The starting design is an antibody Fv directed at an EthD domain-containing protein from unclassified Chloroflexota.

Target sequence: MIKVVAMYSLPEGTDPEEFWKFHTEIHASDIKKAYGPRVKKYVINRVTRIIKGELKLFAIMETWFDNEEELAEADKAAKAARAASGKTVVDDFASRVTGSFRAIVEEKEIKL

Starting Fv: VH: QVQLQQSGPDVVRPGVSVKISCKGSGYTFKIFNEHWVKQSHAKSLEWIGVIFPYNEKAKYNQKFKGKAAITVDKSSSTAYLELARLTSEDSAIYYCASTSFFFAMQYWGQGTSVTVSS VL: DIVLTQSPATLSVTPGDSVSLSCRASQTIWKYLHWYQQKSHESPRLLIKYNNMLASGIPSRFSGSGSGTDFTLSINSVETEDFGMYFCQQAHYYPITFGAGTKLELK

The predicted pose of the binder on its target:
Amino acid sequence: MIKVVAMYSLPEGTDPEEFWKFHTEIHASDIKKAYGPRVKKYVINRVTRIIKGELKLFAIMETWFDNEEELAEADKAAKAARAASGKTVVDDFASRVTGSFRAIVEEKEIKL
Amino acid sequence: QVQLQQSGPDVVRPGVSVKISCKGSGYTFKIFNEHWVKQSHAKSLEWIGVIFPYNEKAKYNQKFKGKAAITVDKSSSTAYLELARLTSEDSAIYYCASTSFFFAMQYWGQGTSVTVSS
Amino acid sequence: DIVLTQSPATLSVTPGDSVSLSCRASQTIWKYLHWYQQKSHESPRLLIKYNNMLASGIPSRFSGSGSGTDFTLSINSVETEDFGMYFCQQAHYYPITFGAGTKLELK
């Protein structure tokens, strides 16, 4: 199983409570529909307070797929579904976020 | 205070083009997407299209493809609507509008009247 | 394209009446429906966004309800400044579309 981590910031003037509601209720629902059964887990983390560092991230997303081939097929299917749907939600979300980052990561759990 | 100030009215002959400006002012302008809406006789509202300032790409109502061109100048906080090959059917009031989330048109310009007469 | 059908076309009322304006979509748009007021010679003004979220500065006598295809704008105790045109707008699908409007007028 592989994990994808994505993150973004919000520009100044954005209402953070309104955006959090938009992401978790609307955009997240579109992601679930677009990626279908290939996405095995989807976690959205809101940054509530920055303890250290200069990055002003608003959210960190985590998604899990069986393997990189499943991820590639999920991305391809989602792109095709969005192009066919005529829905506005993807453009609305993309136009509101800054500093987008997305990476495949290797998880290693250190037992305590 | 957010304001959208549109260019003044135009009276033009058939076959020419017109370019309408919409200058935004206020702290939050750059996070808004810029829409254009036509209001003809009978008070009906028709969406022309939107431009996204972050990538400067536009989406159009198919009805207005080839008629309308939407552009933005981010440095001046100004959106533009160009209407080509005007006919009497293009006579209307044209509004710019900035959307909040859900494509709700939160702020509206004062409207620009375009009159096409021979 | 999503067709929005507003009814009635005209609604004649006395100040103090409570009224409901209907907007029906040709297919489900979830809650992606917004309501606007337009007075004579003015730009439209956003009243309700996302079905039931009151826009900033709008009196609480305005409210929105519904989902899917059937939506209602309610005005509790109409005031004289409320007379004018009311439009619904869907925002779920391109192209963005508006209803033809309901005129609210003095009886």

Numbering runs sequentially along each chain. All structures and outcomes here are computed, and none has been checked by experiment.

The Fv sits on a mostly helical surface. Heavy-chain F101, F102 and F103 cover target E18, F19, F22, T88, D92 and R96, while heavy-chain N33, F52, Y54 and K59 gather around target D91, A94 and S95. Light-chain residues 91 to 94 follow the target from G86 to T88, and light-chain Y32 and Y50 lean on target I26.

## Mutant 1

Heavy-chain I31→N/S100→E with light-chain H92→D ranks higher than the starting design. Both new carboxylates find a positive partner: heavy-chain E100 pairs with target R96, and light-chain D92 with target K87 while keeping its backbone bond to T88. Heavy-chain N31 retains target P11 and R96 but lets go of G13. Elsewhere, light-chain Y32 and Y50 gain hydrogen bonds to target D92 and E25, respectively.

The salt bridges plausibly help, although no replacement is tested alone. This becomes the parent sequence, on which further changes are made.

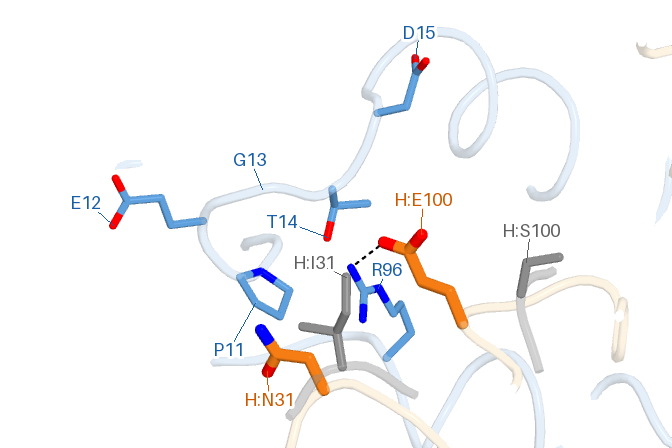
Heavy-chain I31→N/S100→E near target P11, G13 and R96, with old side chains gray, new ones orange and target residues blue. The close-ups each come from a single predicted structure, whose polar contacts are dashed; the description keeps to bonds found in a majority of the models.

## Mutant 2

With heavy-chain K57→N/F101→S and light-chain Y94→K, computed binding goes down sharply. No reliable pose emerges, so only the old contacts offer clues. Heavy-chain K57 has no stable partner in the parent sequence, F101 lies against target T14, E18, F19, F22 and R96, and light-chain Y94 spans target G86, K87, T88 and D91. Two contacting rings disappear together, and the blame cannot be divided.

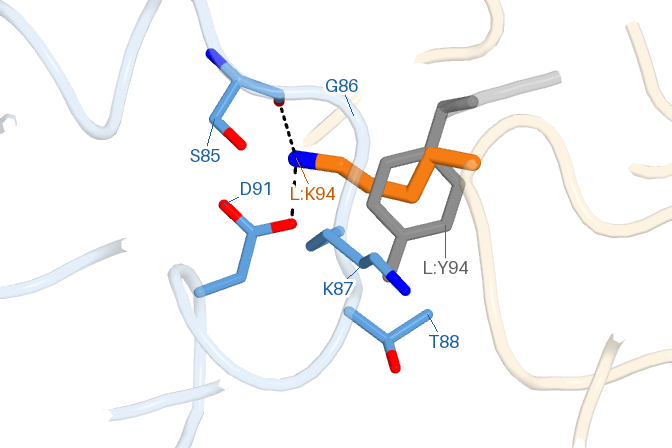
Light-chain Y94→K beside target G86, K87, T88 and D91.

## Mutant 3

Light-chain W30→E alone ranks higher. The tryptophan has no lasting contact with the target, whereas glutamate forms a salt bridge with target K33. The gain probably comes from turning an idle position into a complementary charge. The replacement joins the parent sequence.

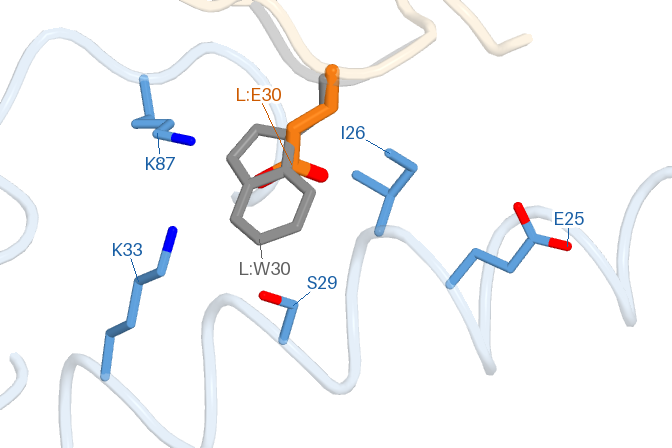
Light-chain W30→E with target I26, S29 and K33.

## Mutant 4

Heavy-chain E100→S/F101→S plus light-chain Y32→L/M53→T sends computed binding up. Heavy-chain position 100 returns to serine, trading its salt bridge with target R96 for a backbone hydrogen bond, and S101 only grazes a surface the phenylalanine covered broadly. Light-chain L32 keeps target I26 but loses the hydrogen bond to target D92. Light-chain T53 scarcely reaches target K21, where methionine met both E18 and K21.

In exchange, heavy-chain F102 gains contact with target E18, light-chain E30 bonds to target S29, and light-chain Y94 settles against target D91. Smaller side chains may let their neighbours seat better, though the contacts do not fully explain the gain. All four replacements are carried forward.

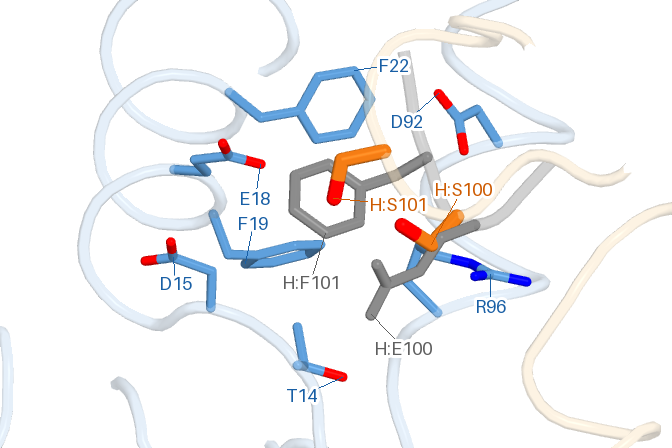
Heavy-chain E100→S/F101→S among target E18, F19, F22, D92 and R96.

## Mutant 5

The single replacement heavy-chain F52→H ranks far lower. Phenylalanine rests on target D91 and S95. Histidine keeps S95 and bonds to its backbone, but leaves D91. Heavy-chain Y54 also comes off target A94 and S95, and heavy-chain N31 loses its bond to target R96. Despite new polar contacts elsewhere, the smaller, more polar ring seems to support this patch poorly.

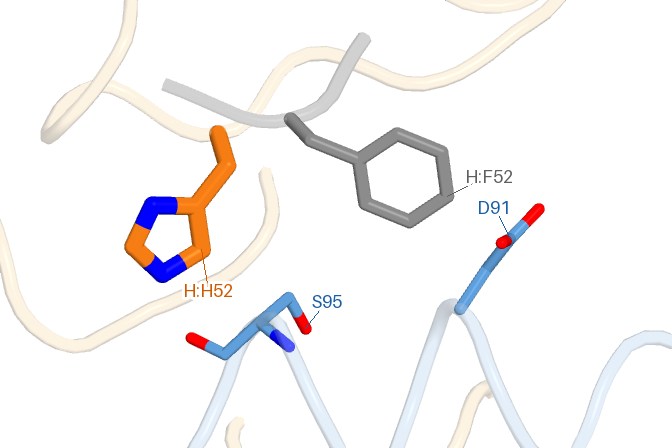
Heavy-chain F52→H next to target D91 and S95.

## Mutant 6

Combining heavy-chain S100→T/F103→R with light-chain L32→F/D92→R takes computed binding down steeply, and the complex cannot be placed with confidence. In the parent sequence, light-chain D92 pairs with target K87, so arginine there would face a like charge. Heavy-chain R103 would put a flexible, charged group where a ring covers target T88 and D92. Either could hurt, as could the changes beside target R96 and I26.

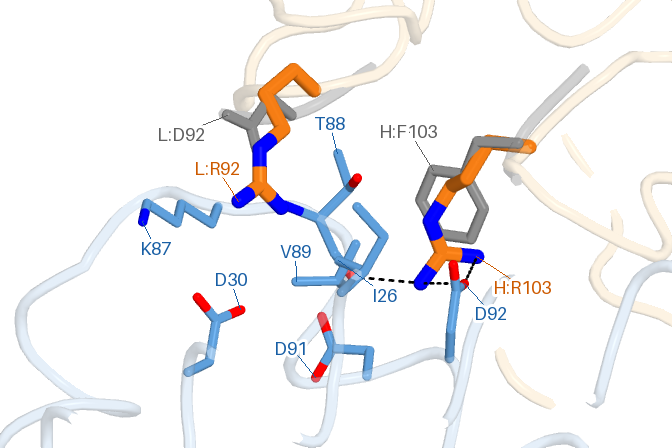
Light-chain D92→R and heavy-chain F103→R around target K87, T88 and D92.

## Mutant 7

Heavy-chain Y54→F/F102→V together with light-chain L32→M/Y50→S ranks lower. Heavy-chain F54 and light-chain M32 preserve the earlier contacts, while heavy-chain V102 holds target F22 but no longer reaches E18. Light-chain S50 gives up everything the tyrosine did at target K21, E25 and I26, and the salt bridge to target K87 also goes. Reduced coverage of the helix is a reasonable explanation.

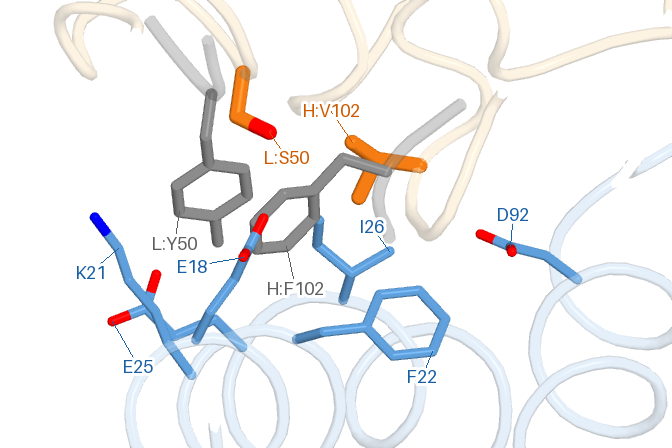
Heavy-chain F102→V and light-chain Y50→S along target E18, K21, F22, E25 and I26.

## Mutant 8

For heavy-chain F32→Y/N33→F/F102→L/F103→L, computed binding goes down by a wide margin. Y32 has no steady contact, and F33 exchanges the hydrogen bond to target S95 for packing against target D92, S95 and R96. The leucines take different partners: L102 moves from target E18 and F22 to D91 and D92, while L103 moves from target T88 and D92 to F22. Heavy-chain N31, F52 and Y54 all lose contacts, suggesting that the altered shapes shift the whole fit.

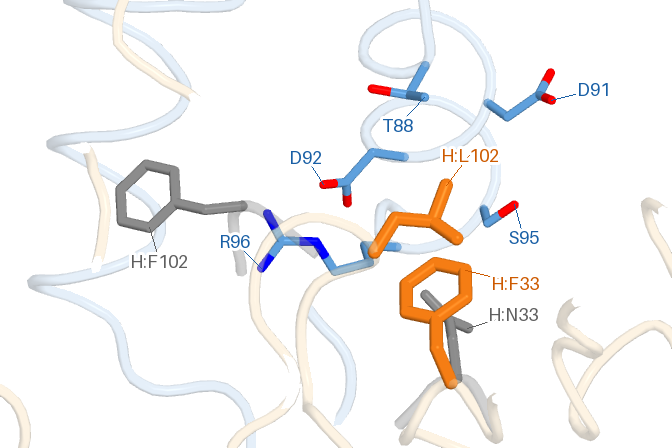
Heavy-chain N33→F/F102→L near target D91, D92, S95 and R96, with the old binder laid onto the new pose.

## Mutant 9

Heavy-chain F52→Q ranks lower than the parent sequence. Glutamine bonds to the backbone of target D91 but does not reproduce the ring's packing on D91 and S95, and heavy-chain Y54 slips off target A94. As with histidine, a new hydrogen bond apparently fails to repay the loss of a broad nonpolar face.

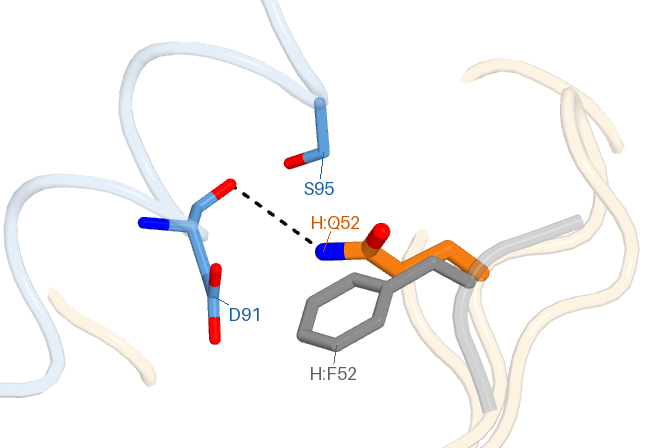
Heavy-chain F52→Q beside target D91 and S95.

## Mutant 10

When heavy-chain Y54→R/F102→L accompanies light-chain Y94→R, computed binding falls a long way. Heavy-chain R54 leaves target A94 and S95 for P11, and L102 loses the backbone bond to target D92. Light-chain R94 gains a salt bridge with target D91 but stops packing against K87 and D91. Heavy-chain N33 and F52 lose contacts too, so the new charge pair seems insufficient to offset a loosened patch around target D91 and S95.

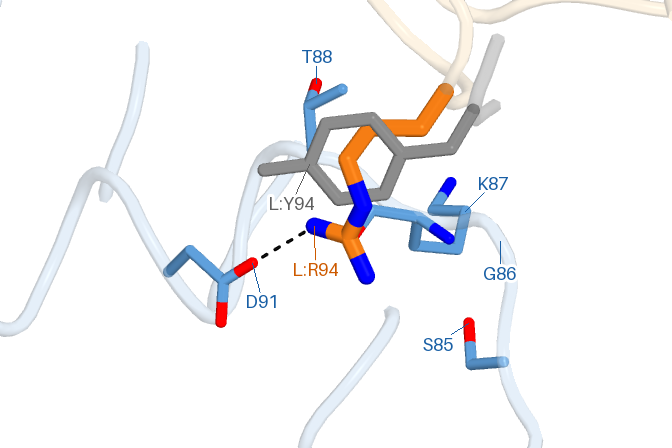
Light-chain Y94→R with target G86, K87, T88 and D91.

## Mutant 11

Heavy-chain N33→Y/Y54→G with light-chain E30→K/Y94→R ranks much lower. Heavy-chain Y33 bonds to target D92 instead of S95, while G54 has no side chain to cover A94 and S95. Light-chain K30 swaps target K33 for target D30 as its salt-bridge partner, but lies near the positive target K87. Light-chain R94 again pairs with target D91 at the expense of packing. Lost aromatic surface and charge repulsion may both contribute.

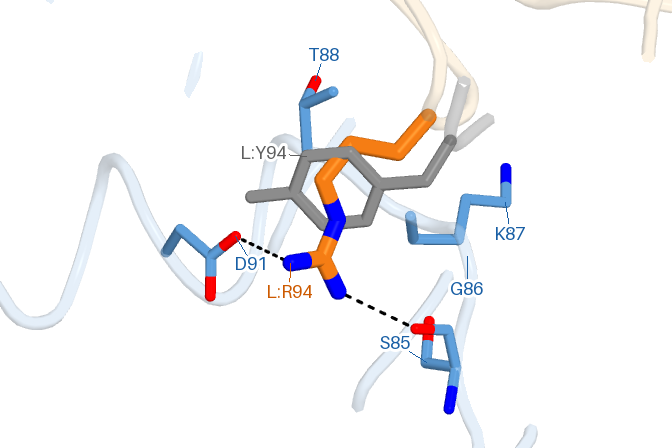
Light-chain Y94→R alongside target S85 to T88 and D91.

## Mutant 12

With heavy-chain F32→Y/N33→F/Y54→K and light-chain A91→T, computed binding goes down. Light-chain T91 keeps its backbone bond to target T88, and heavy-chain Y32 loses only a glancing contact. Heavy-chain F33 lies against target S95 and R96 without the asparagine's hydrogen bond, K54 trades target A94 for a bond to the V97 backbone, and heavy-chain N31 detaches from target P11 and R96. Every mutant with a ring at heavy-chain 33 has ranked lower, though always with other replacements present.

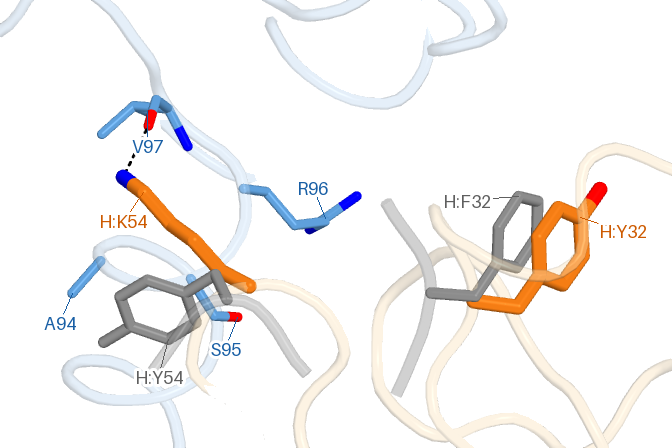
Heavy-chain F32→Y/Y54→K near target A94, S95, R96 and V97.

## Mutant 13

Light-chain Y94→F leaves computed binding essentially unchanged. The hydrogen bond to target D91 goes with the hydroxyl, but the ring still covers target K87, T88 and D91, and the backbone still bonds to G86. Heavy-chain K59 also gains packing on target D91. The hydroxyl therefore looks dispensable, although the parent sequence keeps tyrosine.

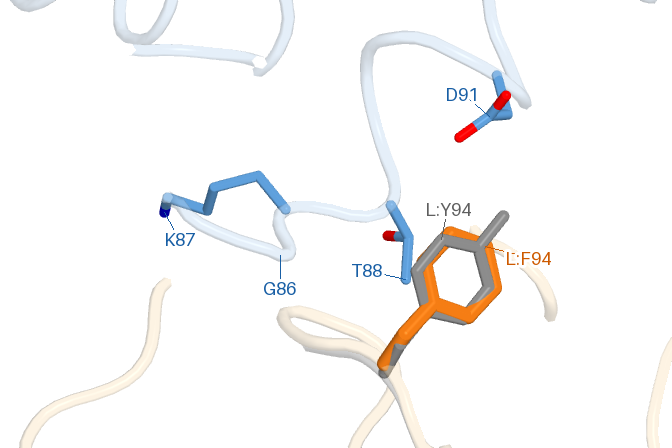
Light-chain Y94→F against target G86, K87, T88 and D91.

## Mutant 14

Heavy-chain N31→V ranks about level with the parent sequence. Both residues touch target P11 and bond to target R96 through their backbone, which probably explains why side-chain polarity matters little. Asparagine stays.

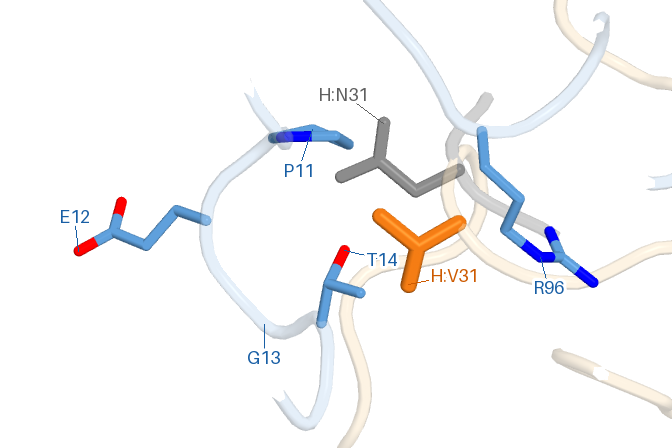
Heavy-chain N31→V beside target P11 and R96.

## Mutant 15

Light-chain Y50→P/T53→Y/Y93→W brings computed binding far down. Y53 now rests on target K21, and W93 adds target G86 to its K87 contact. P50, however, abandons target K21, E25 and I26, and proline may also distort the loop. As in mutant 7, removing light-chain Y50 accompanies a drop without being isolated as its cause.

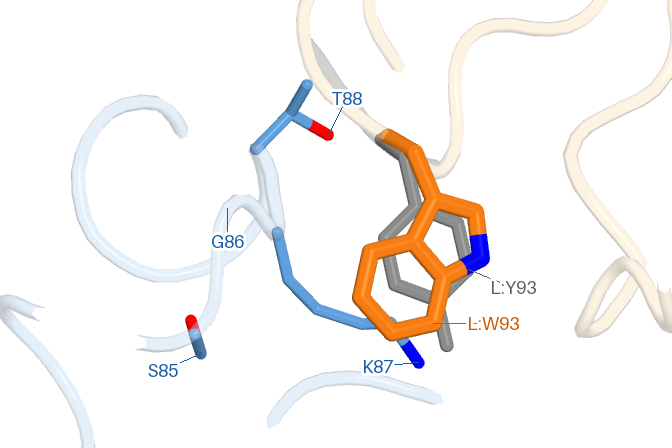
Light-chain Y93→W by target G86 and K87.

## The resulting design

The best design is mutant 4, which ranks far higher than the start and has a confidently predicted interface. Its net replacements are heavy-chain I31→N/F101→S and light-chain W30→E/Y32→L/M53→T/H92→D.

Final Fv: VH: QVQLQQSGPDVVRPGVSVKISCKGSGYTFKNFNEHWVKQSHAKSLEWIGVIFPYNEKAKYNQKFKGKAAITVDKSSSTAYLELARLTSEDSAIYYCASTSSFFAMQYWGQGTSVTVSS VL: DIVLTQSPATLSVTPGDSVSLSCRASQTIEKLLHWYQQKSHESPRLLIKYNNTLASGIPSRFSGSGSGTDFTLSINSVETEDFGMYFCQQADYYPITFGAGTKLELK

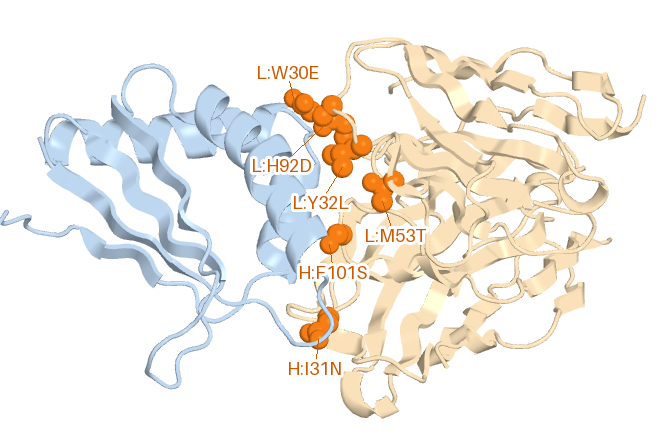
The whole final complex, with the target pale blue, the binder pale orange and side chains that differ from the start as orange spheres.

The predictions favor aromatic coverage of the target helix from T88 to S95. The clearest case is heavy-chain F52, where both polar substitutes rank lower. Heavy-chain Y54 and F103 extend that coverage, as does either tyrosine or phenylalanine at light-chain 94. Heavy-chain F102 and light-chain Y50 cover the target helix from E18 to I26, although their support comes from combined replacements.

Around these rings, the predictions favor complementary charges: light-chain E30 for target K33 and, less directly shown, light-chain D92 for target K87. Heavy-chain K59 and light-chain K49 pair with target D91 and E18 but are never varied. Small side chains suffice at heavy-chain 100 and 101, asparagine fits heavy-chain 33, and heavy-chain 31 accepts asparagine or valine.

The changes to approach most warily are trading the packing rings for polar or charged groups, adding bulk at heavy-chain 33, and placing positive charge near target K87. In these models, an extra hydrogen bond or salt bridge does not make up for disrupted packing around target D91 and S95.